YmgD from Rhodobacterales is a small bacterial protein, and the sequence used here may be only one domain of it. The binder is a minibinder, an 89-residue chain folded into helices. No binding has been measured: the structures are modelled, and each verdict on a mutation is computed from a predicted interface.

Target sequence: MLRYFSKYVVATACLFTLGGIAQADEAMDKIITTAQPFMHHSCGSVIASYGDDEAQVAEIVRLMAMVSLYNRQIDILAELPEEQDRDGLKDEFIEELEDACDDDPGMLLAGAVDLAVKETMEAFD

Starting design: MFEEVKELIEELEKKKKSEEEKQLVESFIRYLEYLAEEGLERSRIIIIYAISFLKKVMGLPPEELDKVVDKLAEKYGLKAKEYKKYIYA

Co-folded model of the target and the binder:
Amino acid sequence: MLRYFSKYVVATACLFTLGGIAQADEAMDKIITTAQPFMHHSCGSVIASYGDDEAQVAEIVRLMAMVSLYNRQIDILAELPEEQDRDGLKDEFIEELEDACDDDPGMLLAGAVDLAVKETMEAFD
Amino acid sequence: MFEEVKELIEELEKKKKSEEEKQLVESFIRYLEYLAEEGLERSRIIIIYAISFLKKVMGLPPEELDKVVDKLAEKYGLKAKEYKKYIYA
Repeated sequence: MLRYFSKYVVATACLFTLGGIAQADEAMDKIITTAQPFMHHSCGSVIASYGDDEAQVAEIVRLMAMVSLYNRQIDILAELPEEQDRDGLKDEFIEELEDACDDDPGMLLAGAVDLAVKETMEAFD
Repeated sequence: MFEEVKELIEELEKKKKSEEEKQLVESFIRYLEYLAEEGLERSRIIIIYAISFLKKVMGLPPEELDKVVDKLAEKYGLKAKEYKKYIYA
């Protein structure tokens, strides 16, 4: 059903911007402002609204993942500093997001993305 | 902690009730509960999400959103001015 997220989240390799959390507040303000128009969507409603625009759905998911990382104060480059340690991170995130949204398509997308971020980082811990 | 946002949304739901709006209200309330379970109930992101939800789903006009931001900021010791820009985004 929501397996379409795998084609939308291919570009999640940029889950983190460089910089410390304190320095990221201004950069995150821009990201949050850009994400804000989409923050009311569920897993189902984002597909209903934007499902024909693969790039838009991918960007929405990417923005929400960045907000989730910020909210949890997760710095992927600090946690996984070597590039090879990040192999499979995107695939795990997509799988976790699909699992969350398949289990509850009415779940707020921001919540599904946050759960996927949490589960992904726990798997790579 | 998120009880005031939850109570406001539940009160506004009584006034306008398409089935889609009801489902999104339930989804947003579950999201707030999820954040509380995760220990994220004090995140400033919640105010920003609440503004988006109240504006986009509940149709609250800017003057009412301004009052909500003032009330939440006072209760949680936040700088209300920092969040009012999201009313107009």

The target site mixes several kinds of surface. Ile32, Met39, Val67, Leu108, Ala110 and Leu115 offer greasy contact. Asp29, Asp104 and Asp114 are acidic, while Arg72 and Lys118 are basic. Gln36, His40 and Asn71 can form hydrogen bonds. The binder meets this surface mostly with helices 2 and 3, helped by a few residues near its C-terminus. Each trial below changes the working design, and a mutation is kept only if the prediction improves.

Trial 1 puts lysine in place of Arg30, on helix 2. Predicted affinity holds level, so the working design stays as it was. Arg30 forms a salt bridge with the target's Asp104, and its side chain hydrogen-bonds to the backbone of Gly106. Lys30 keeps the positive charge but settles into no steady contact. The prediction apparently doesn't lean heavily on either bond.

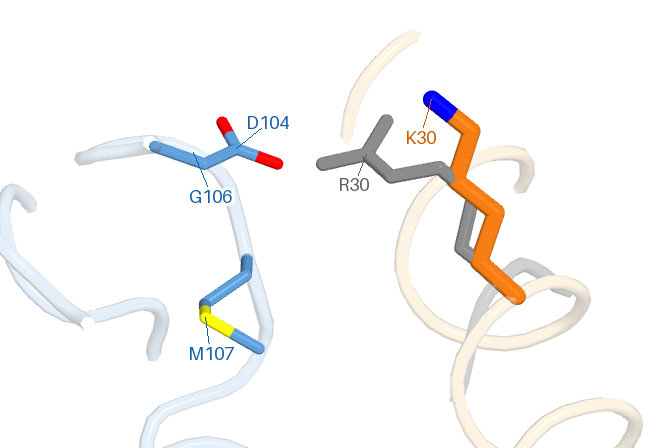
Lysine in place of Arg30 near the target's Asp104, Gly106 and Met107, with the old side chain gray, the new one orange and the target's residues blue. Dashes in these pictures mark polar contacts in a single prediction; only those that persist from model to model count as bonds in the text.

Trial 2 tries valine in place of Leu24, also on helix 2. There is no predicted gain or loss, and the mutation is not kept. Leu24 only grazes the target's His40, Ser42 and Ser45, and the shorter valine grazes His40 alone. With so little contact at the outset, there is probably little to lose.

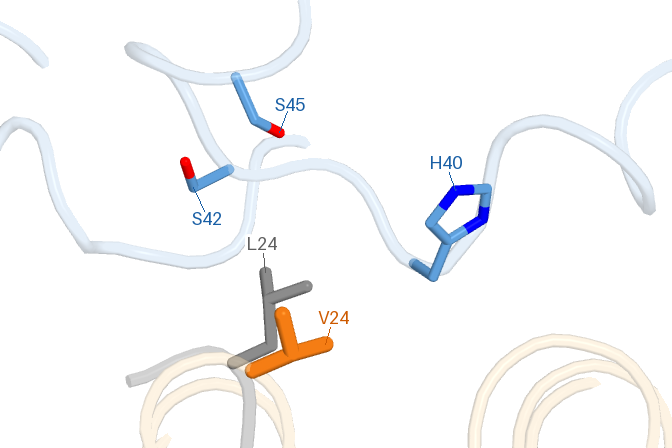
Valine in place of Leu24, beside the target's His40, Ser42 and Ser45.

Trial 3 combines two mutations: glutamine in place of Arg44 on helix 3, and asparagine in place of Tyr86 on helix 5. The prediction is essentially unchanged, and the working design stands. Tyr86 rests against the target's Ile32, Thr33 and Gln36, and its backbone hydrogen-bonds to Gln36. Asn86, smaller and not aromatic, merely brushes Thr33 and Gln36. Position 44 makes only light contact either way. New contacts from the binder's Leu40 and Arg42 to the target's Asn71 may offset what is lost.

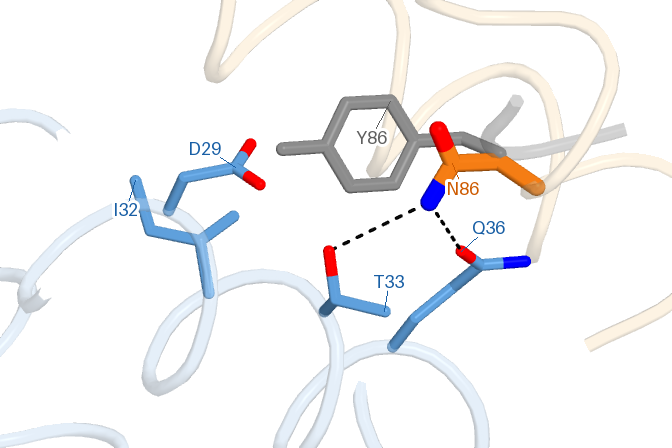
Asparagine in place of Tyr86, near the target's Asp29, Ile32, Thr33 and Gln36.

Trial 4 returns to position 24, with glycine in place of Leu24. Again predicted affinity neither rises nor falls, and leucine stays. Glycine has no side chain to offer, so even the faint contacts with the target's His40, Ser42 and Ser45 vanish. That fits the valine result: the prediction asks little of this position.

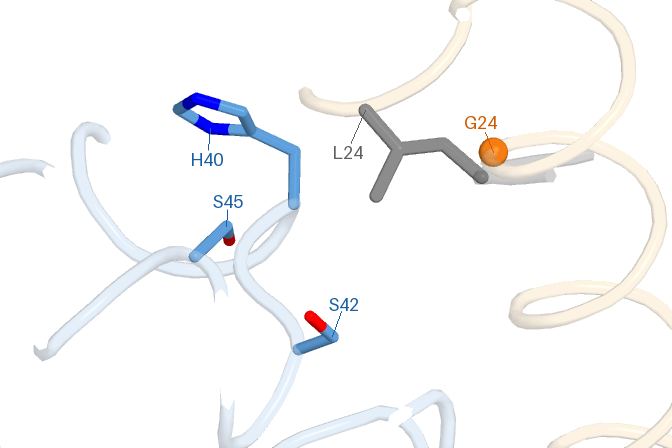
Glycine in place of Leu24, beside the target's His40, Ser42 and Ser45.

Trial 5 makes two mutations on helix 3, aspartate in place of Ser52 and leucine in place of Lys56. Predicted affinity falls, and both are dropped. Ser52 hydrogen-bonds through its side chain to the backbone of the target's Gln36; Asp52 still lies against Gln36 but loses that bond. Lys56 rests against the target's His40, whereas Leu56 finds no steady partner. Those losses may explain the result, but the pair can't be untangled.

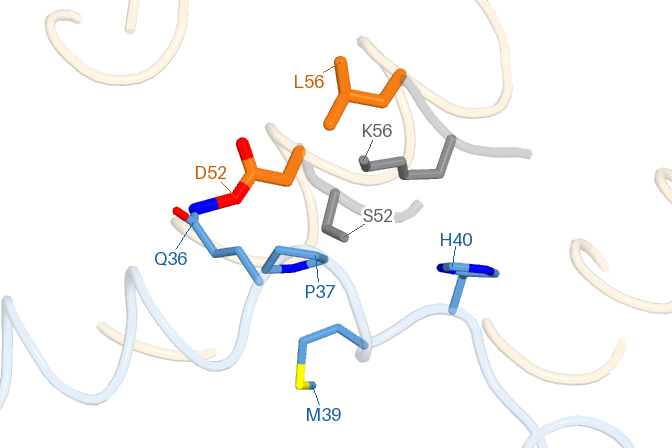
Aspartate in place of Ser52 and leucine in place of Lys56, near the target's Gln36, Pro37, Met39 and His40.

Trial 6 places methionine at Lys85, on helix 5, and aspartate at Ala89, in the C-terminal loop. The outcome is a predicted tie, so neither is carried forward. Lys85 forms a salt bridge with the target's Asp29, which uncharged methionine cannot do; Met85 only skims Thr33. Ala89 and Asp89 both touch the target lightly. This salt bridge seems to add little to the prediction.

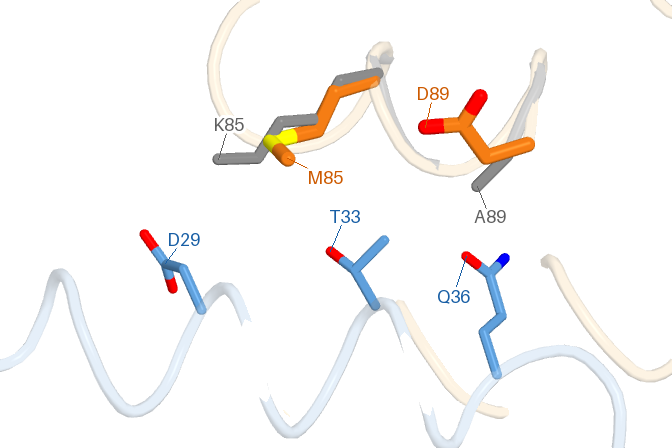
Methionine in place of Lys85 and aspartate in place of Ala89, near the target's Asp29, Thr33 and Gln36.

Trial 7 changes two neighbors on helix 3: threonine replaces Ile48 and histidine replaces Tyr49. This brings a predicted gain, and both mutations join the working design. Ile48 sits against the target's Ile32 and Met39. Thr48 keeps those contacts, adds Gln36, and its backbone hydrogen-bonds to Gln36. His49 stays against Met39 and Ala110, as Tyr49 does. More polar side chains may suit a surface where Gln36 lies beside greasy residues, though the trial can't say which mutation matters more.

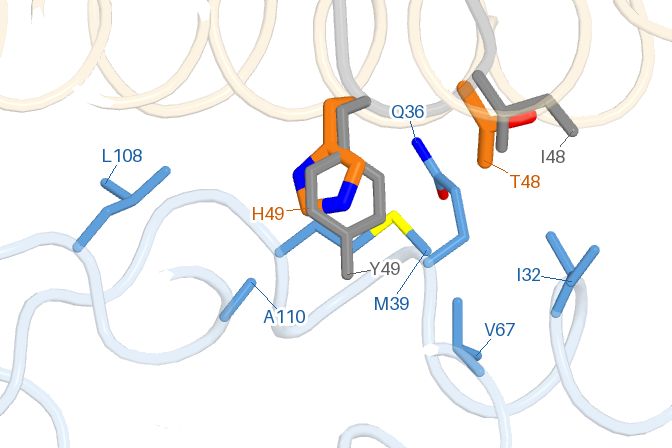
Threonine in place of Ile48 and histidine in place of Tyr49, near the target's Ile32, Gln36, Met39, Val67, Leu108 and Ala110.

Trial 8 puts valine in place of Tyr34 on helix 2 and glutamine in place of Leu40 in the loop that follows. Predicted affinity barely moves, and the working design is kept. On paper the cost looks high. Tyr34 hydrogen-bonds to the target's Arg72 and Asp114 and to the backbone of Leu115, while Val34 can only brush Arg72 and Asp114. Leu40 also gives up its firm contacts with Asn71 and Arg72. Fresh contacts from the binder's Leu24 and Ser27 may compensate, but the contacts don't settle it.

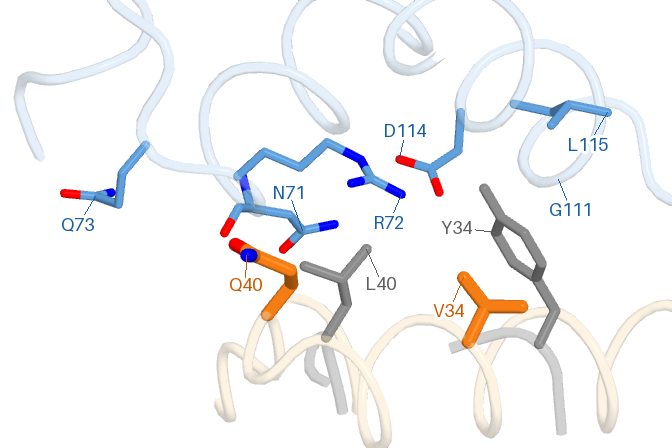
Valine in place of Tyr34 and glutamine in place of Leu40, near the target's Asn71, Arg72, Gln73, Gly111, Asp114 and Leu115.

Trial 9 makes a single mutation, histidine in place of Lys56 on helix 3. Predicted affinity rises, and His56 enters the working design. Lys56 does no more than lie against the target's His40. His56 keeps that contact, adds Pro37 and hydrogen-bonds to Gln36. An aromatic ring that can also hydrogen-bond plausibly suits this mixed patch, and here the gain belongs to one mutation.

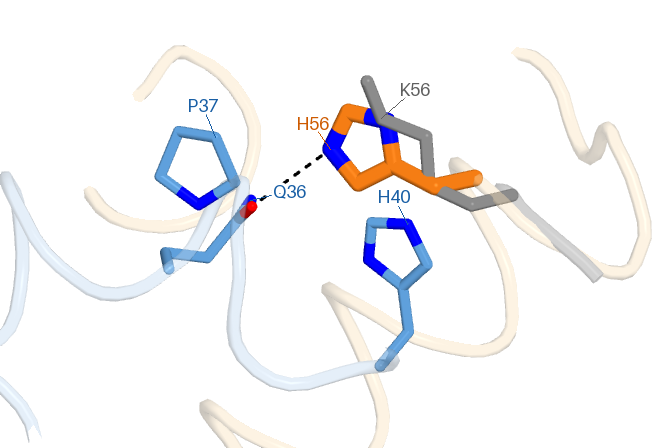
Histidine in place of Lys56, beside the target's Gln36, Pro37 and His40.

Trial 10 brings in two alanines, one replacing Ser27 on helix 2 and one replacing Thr48 on helix 3. The prediction stays flat, so serine and threonine remain. Ala27 loses the side-chain hydrogen bond to the backbone of the target's Gly106. Ala48, being smaller, keeps Met39 but lets go of Ile32 and Gln36. Elsewhere, the binder's Ile45, Tyr86 and Ala89 pick up contacts that may make up the difference.

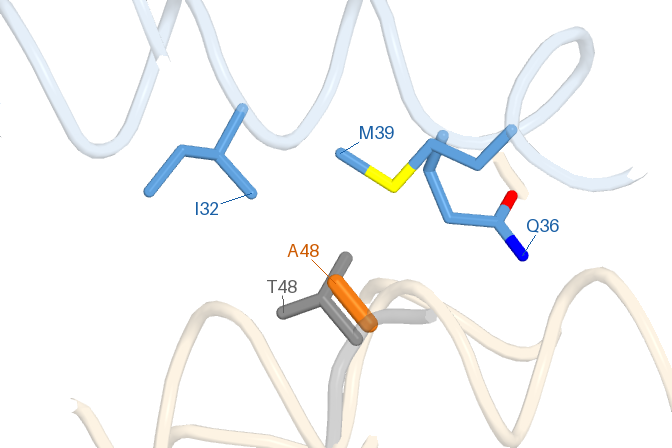
Alanine in place of Thr48, near the target's Ile32, Gln36 and Met39.

Trial 11 pairs isoleucine in place of Phe2, on helix 1, with leucine in place of Phe53, on helix 3. It yields a predicted improvement, and both are carried forward. Their own contacts don't explain it: position 2 has no steady contact before or after, and Leu53 touches the target's His40 more lightly than Phe53 does. Hydrogen bonds from the side chains of Arg30 and Tyr34 to the target's backbone reappear, but the cause remains open.

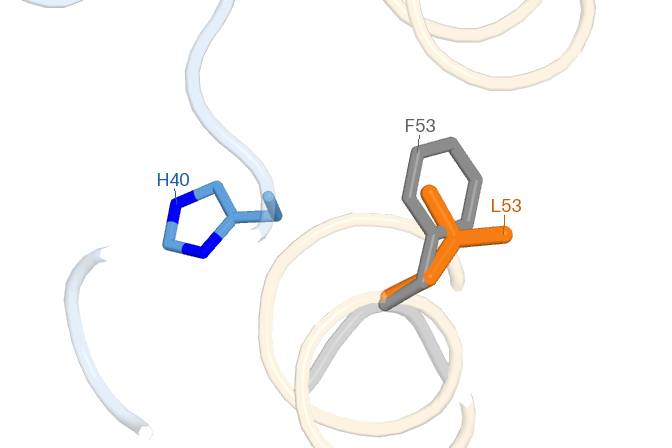
Leucine in place of Phe53, beside the target's His40.

Trial 12 tests aspartate in place of Ser18, in a loop, and tyrosine in place of Lys71, on helix 4. The result is a predicted loss, and the working design stays put. Neither position meets the target, before or after. Arg30 loses its hydrogen bond to Gly106, but trial 1 loses the same bond without a penalty, so the contacts leave this fall unexplained.

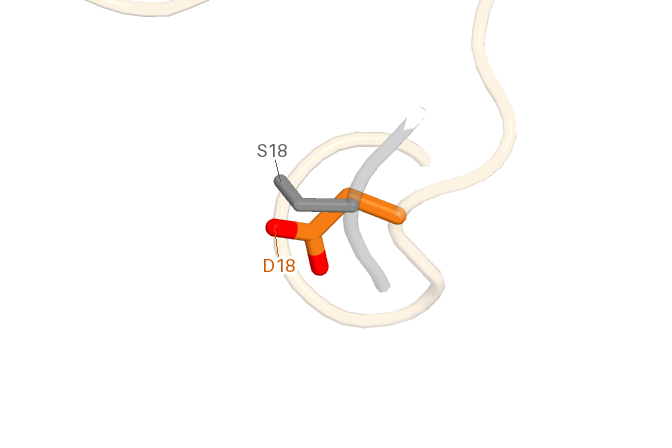
Aspartate in place of Ser18, with no target residue close enough to be drawn.

Trial 13 sets alanine in place of Ser27 and lysine in place of Arg44. Predicted affinity is steady, and neither is adopted. Ala27 trades the hydrogen bond to Gly106 for contact with the target's Met107 and Leu108. Lys44 retains the salt bridge with Asp29 and the contact with Ile32 that Arg44 has in the working design, as its shared positive charge would suggest.

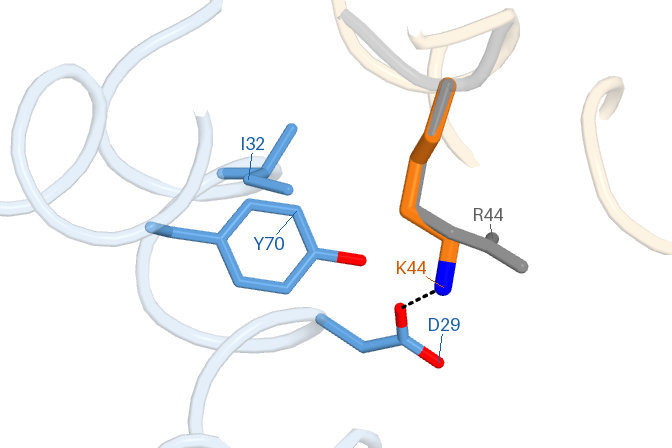
Lysine in place of Arg44, near the target's Asp29, Ile32 and Tyr70.

Trial 14 places leucine at two helix 2 positions, replacing Tyr31 and Glu38. Predicted affinity falls sharply, and both are rejected. Tyr31 lies against the target's Leu108, Ala110 and Gly111, while Glu38 forms salt bridges with Arg72 and Lys118. Leucine has neither an aromatic ring nor a charge, which may be why the model no longer places the binder with confidence. The new contacts therefore can't be read, nor the blame divided.

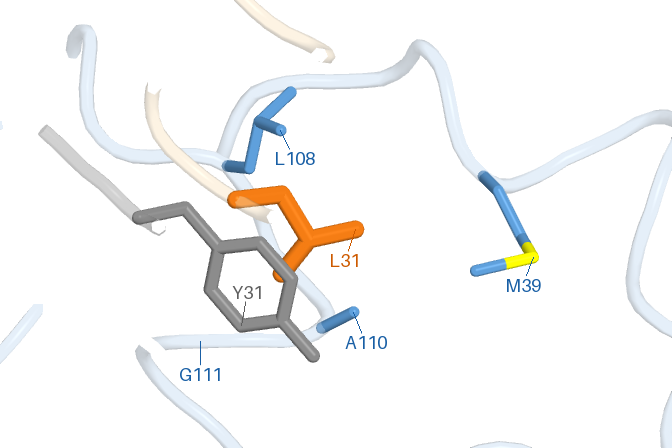
Leucine in place of Tyr31, near the target's Met39, Leu108, Ala110 and Gly111.

Trial 15 combines alanine in place of Ser27 with phenylalanine in place of Tyr31. No predicted change follows, and the working design is retained. Phe31 keeps all three of Tyr31's contacts, with Leu108, Ala110 and Gly111, which suggests that the ring counts for more than the hydroxyl. Ala27 again swaps its hydrogen bond for greasy contact, this time with Met107.

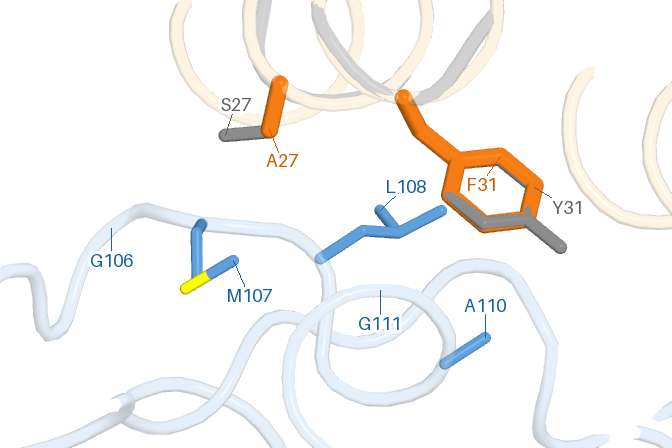
Phenylalanine in place of Tyr31 and alanine in place of Ser27, near the target's Gly106, Met107, Leu108, Ala110 and Gly111.

Trial 16 joins phenylalanine in place of Tyr31 to asparagine in place of Arg42, in the loop before helix 3. The prediction comes out even, and nothing is carried forward. Phe31 holds the same contacts as before. Arg42 hydrogen-bonds to the target's Tyr70 and lies against Tyr70 and Asn71; the shorter Asn42 just reaches both. The prediction seems to tolerate that weaker hold.

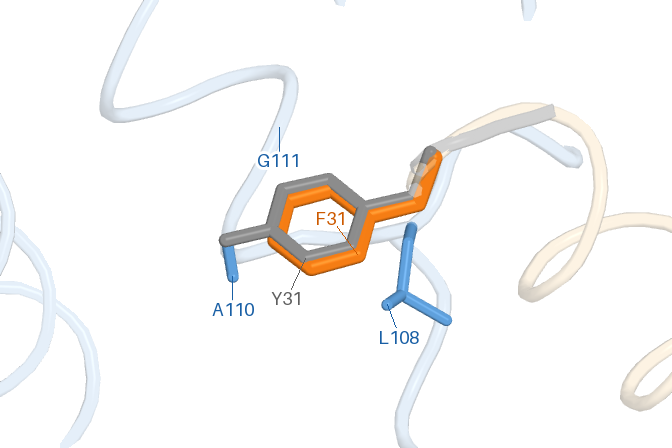
Phenylalanine in place of Tyr31, beside the target's Leu108, Ala110 and Gly111.

Trial 17 pairs phenylalanine in place of Tyr31 with valine in place of Ile51, on helix 3. Predicted affinity is unmoved, and the working design remains. Phe31 once more keeps its three neighbors. Ile51 and Val51 both graze the target's Gln36, so exchanging one small greasy side chain for another changes little there.

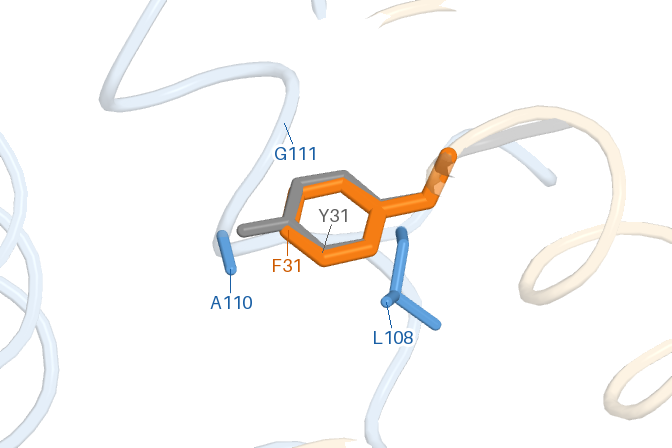
Phenylalanine in place of Tyr31, with the target's Leu108, Ala110 and Gly111.

Trial 18 puts methionine in place of Leu35, on helix 2, and glutamate in place of Ser52, on helix 3. The outcome is a large predicted loss, and neither is kept. Position 35 only brushes the target's Asn71 either way. Ser52 hydrogen-bonds to His40 and to the backbones of Gln36 and His40; Glu52 keeps only the bond to the His40 side chain. The binder's His56 also loses its hydrogen bond to Gln36 and its contact with Pro37. A larger, charged side chain may disturb this patch, though the mutations come as a pair.

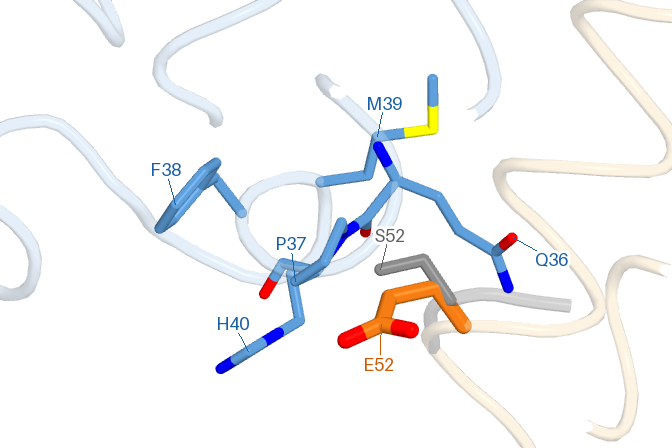
Glutamate in place of Ser52, near the target's Gln36, Pro37, Phe38, Met39 and His40.

The best design of the run is the one set in trial 11, carrying Ile2, Thr48, His49, Leu53 and His56. It shows a large predicted gain over the start.

Final design: MIEEVKELIEELEKKKKSEEEKQLVESFIRYLEYLAEEGLERSRIIITHAISLLKHVMGLPPEELDKVVDKLAEKYGLKAKEYKKYIYA

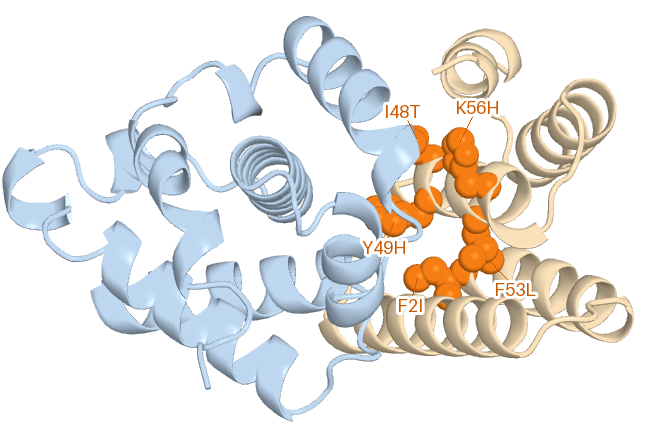
The whole final complex, with the target pale blue, the binder pale orange and the side chains that differ from the start shown as orange spheres.

For this target, the predictions favor a helix 3 that meets Gln36, Pro37, Met39 and His40 with modest, partly polar side chains. Histidine at 56 has the clearest support, since it was tested alone. Threonine at 48 and histidine at 49 improve the prediction together, although alanine at 48 later costs nothing visible when paired with alanine at 27. Position 52 favors small, uncharged serine: both acidic replacements come with predicted losses, each alongside a second mutation.

On helix 2, position 31 wants an aromatic ring against Leu108, Ala110 and Gly111, and tyrosine and phenylalanine serve equally well. Glu38 is worth keeping opposite Arg72 and Lys118, because losing it together with the ring at 31 is predicted to be very costly. Positions 24, 27 and 30 look forgiving, and position 44 accepts lysine or glutamine in the pairs tried.

What to avoid is leucine at 31 and 38 together, an acid at 52, and the assumption that every visible contact matters. Several hydrogen bonds and salt bridges disappear here without a predicted penalty, while changes far from the target sometimes come with a shift that the contacts can't explain.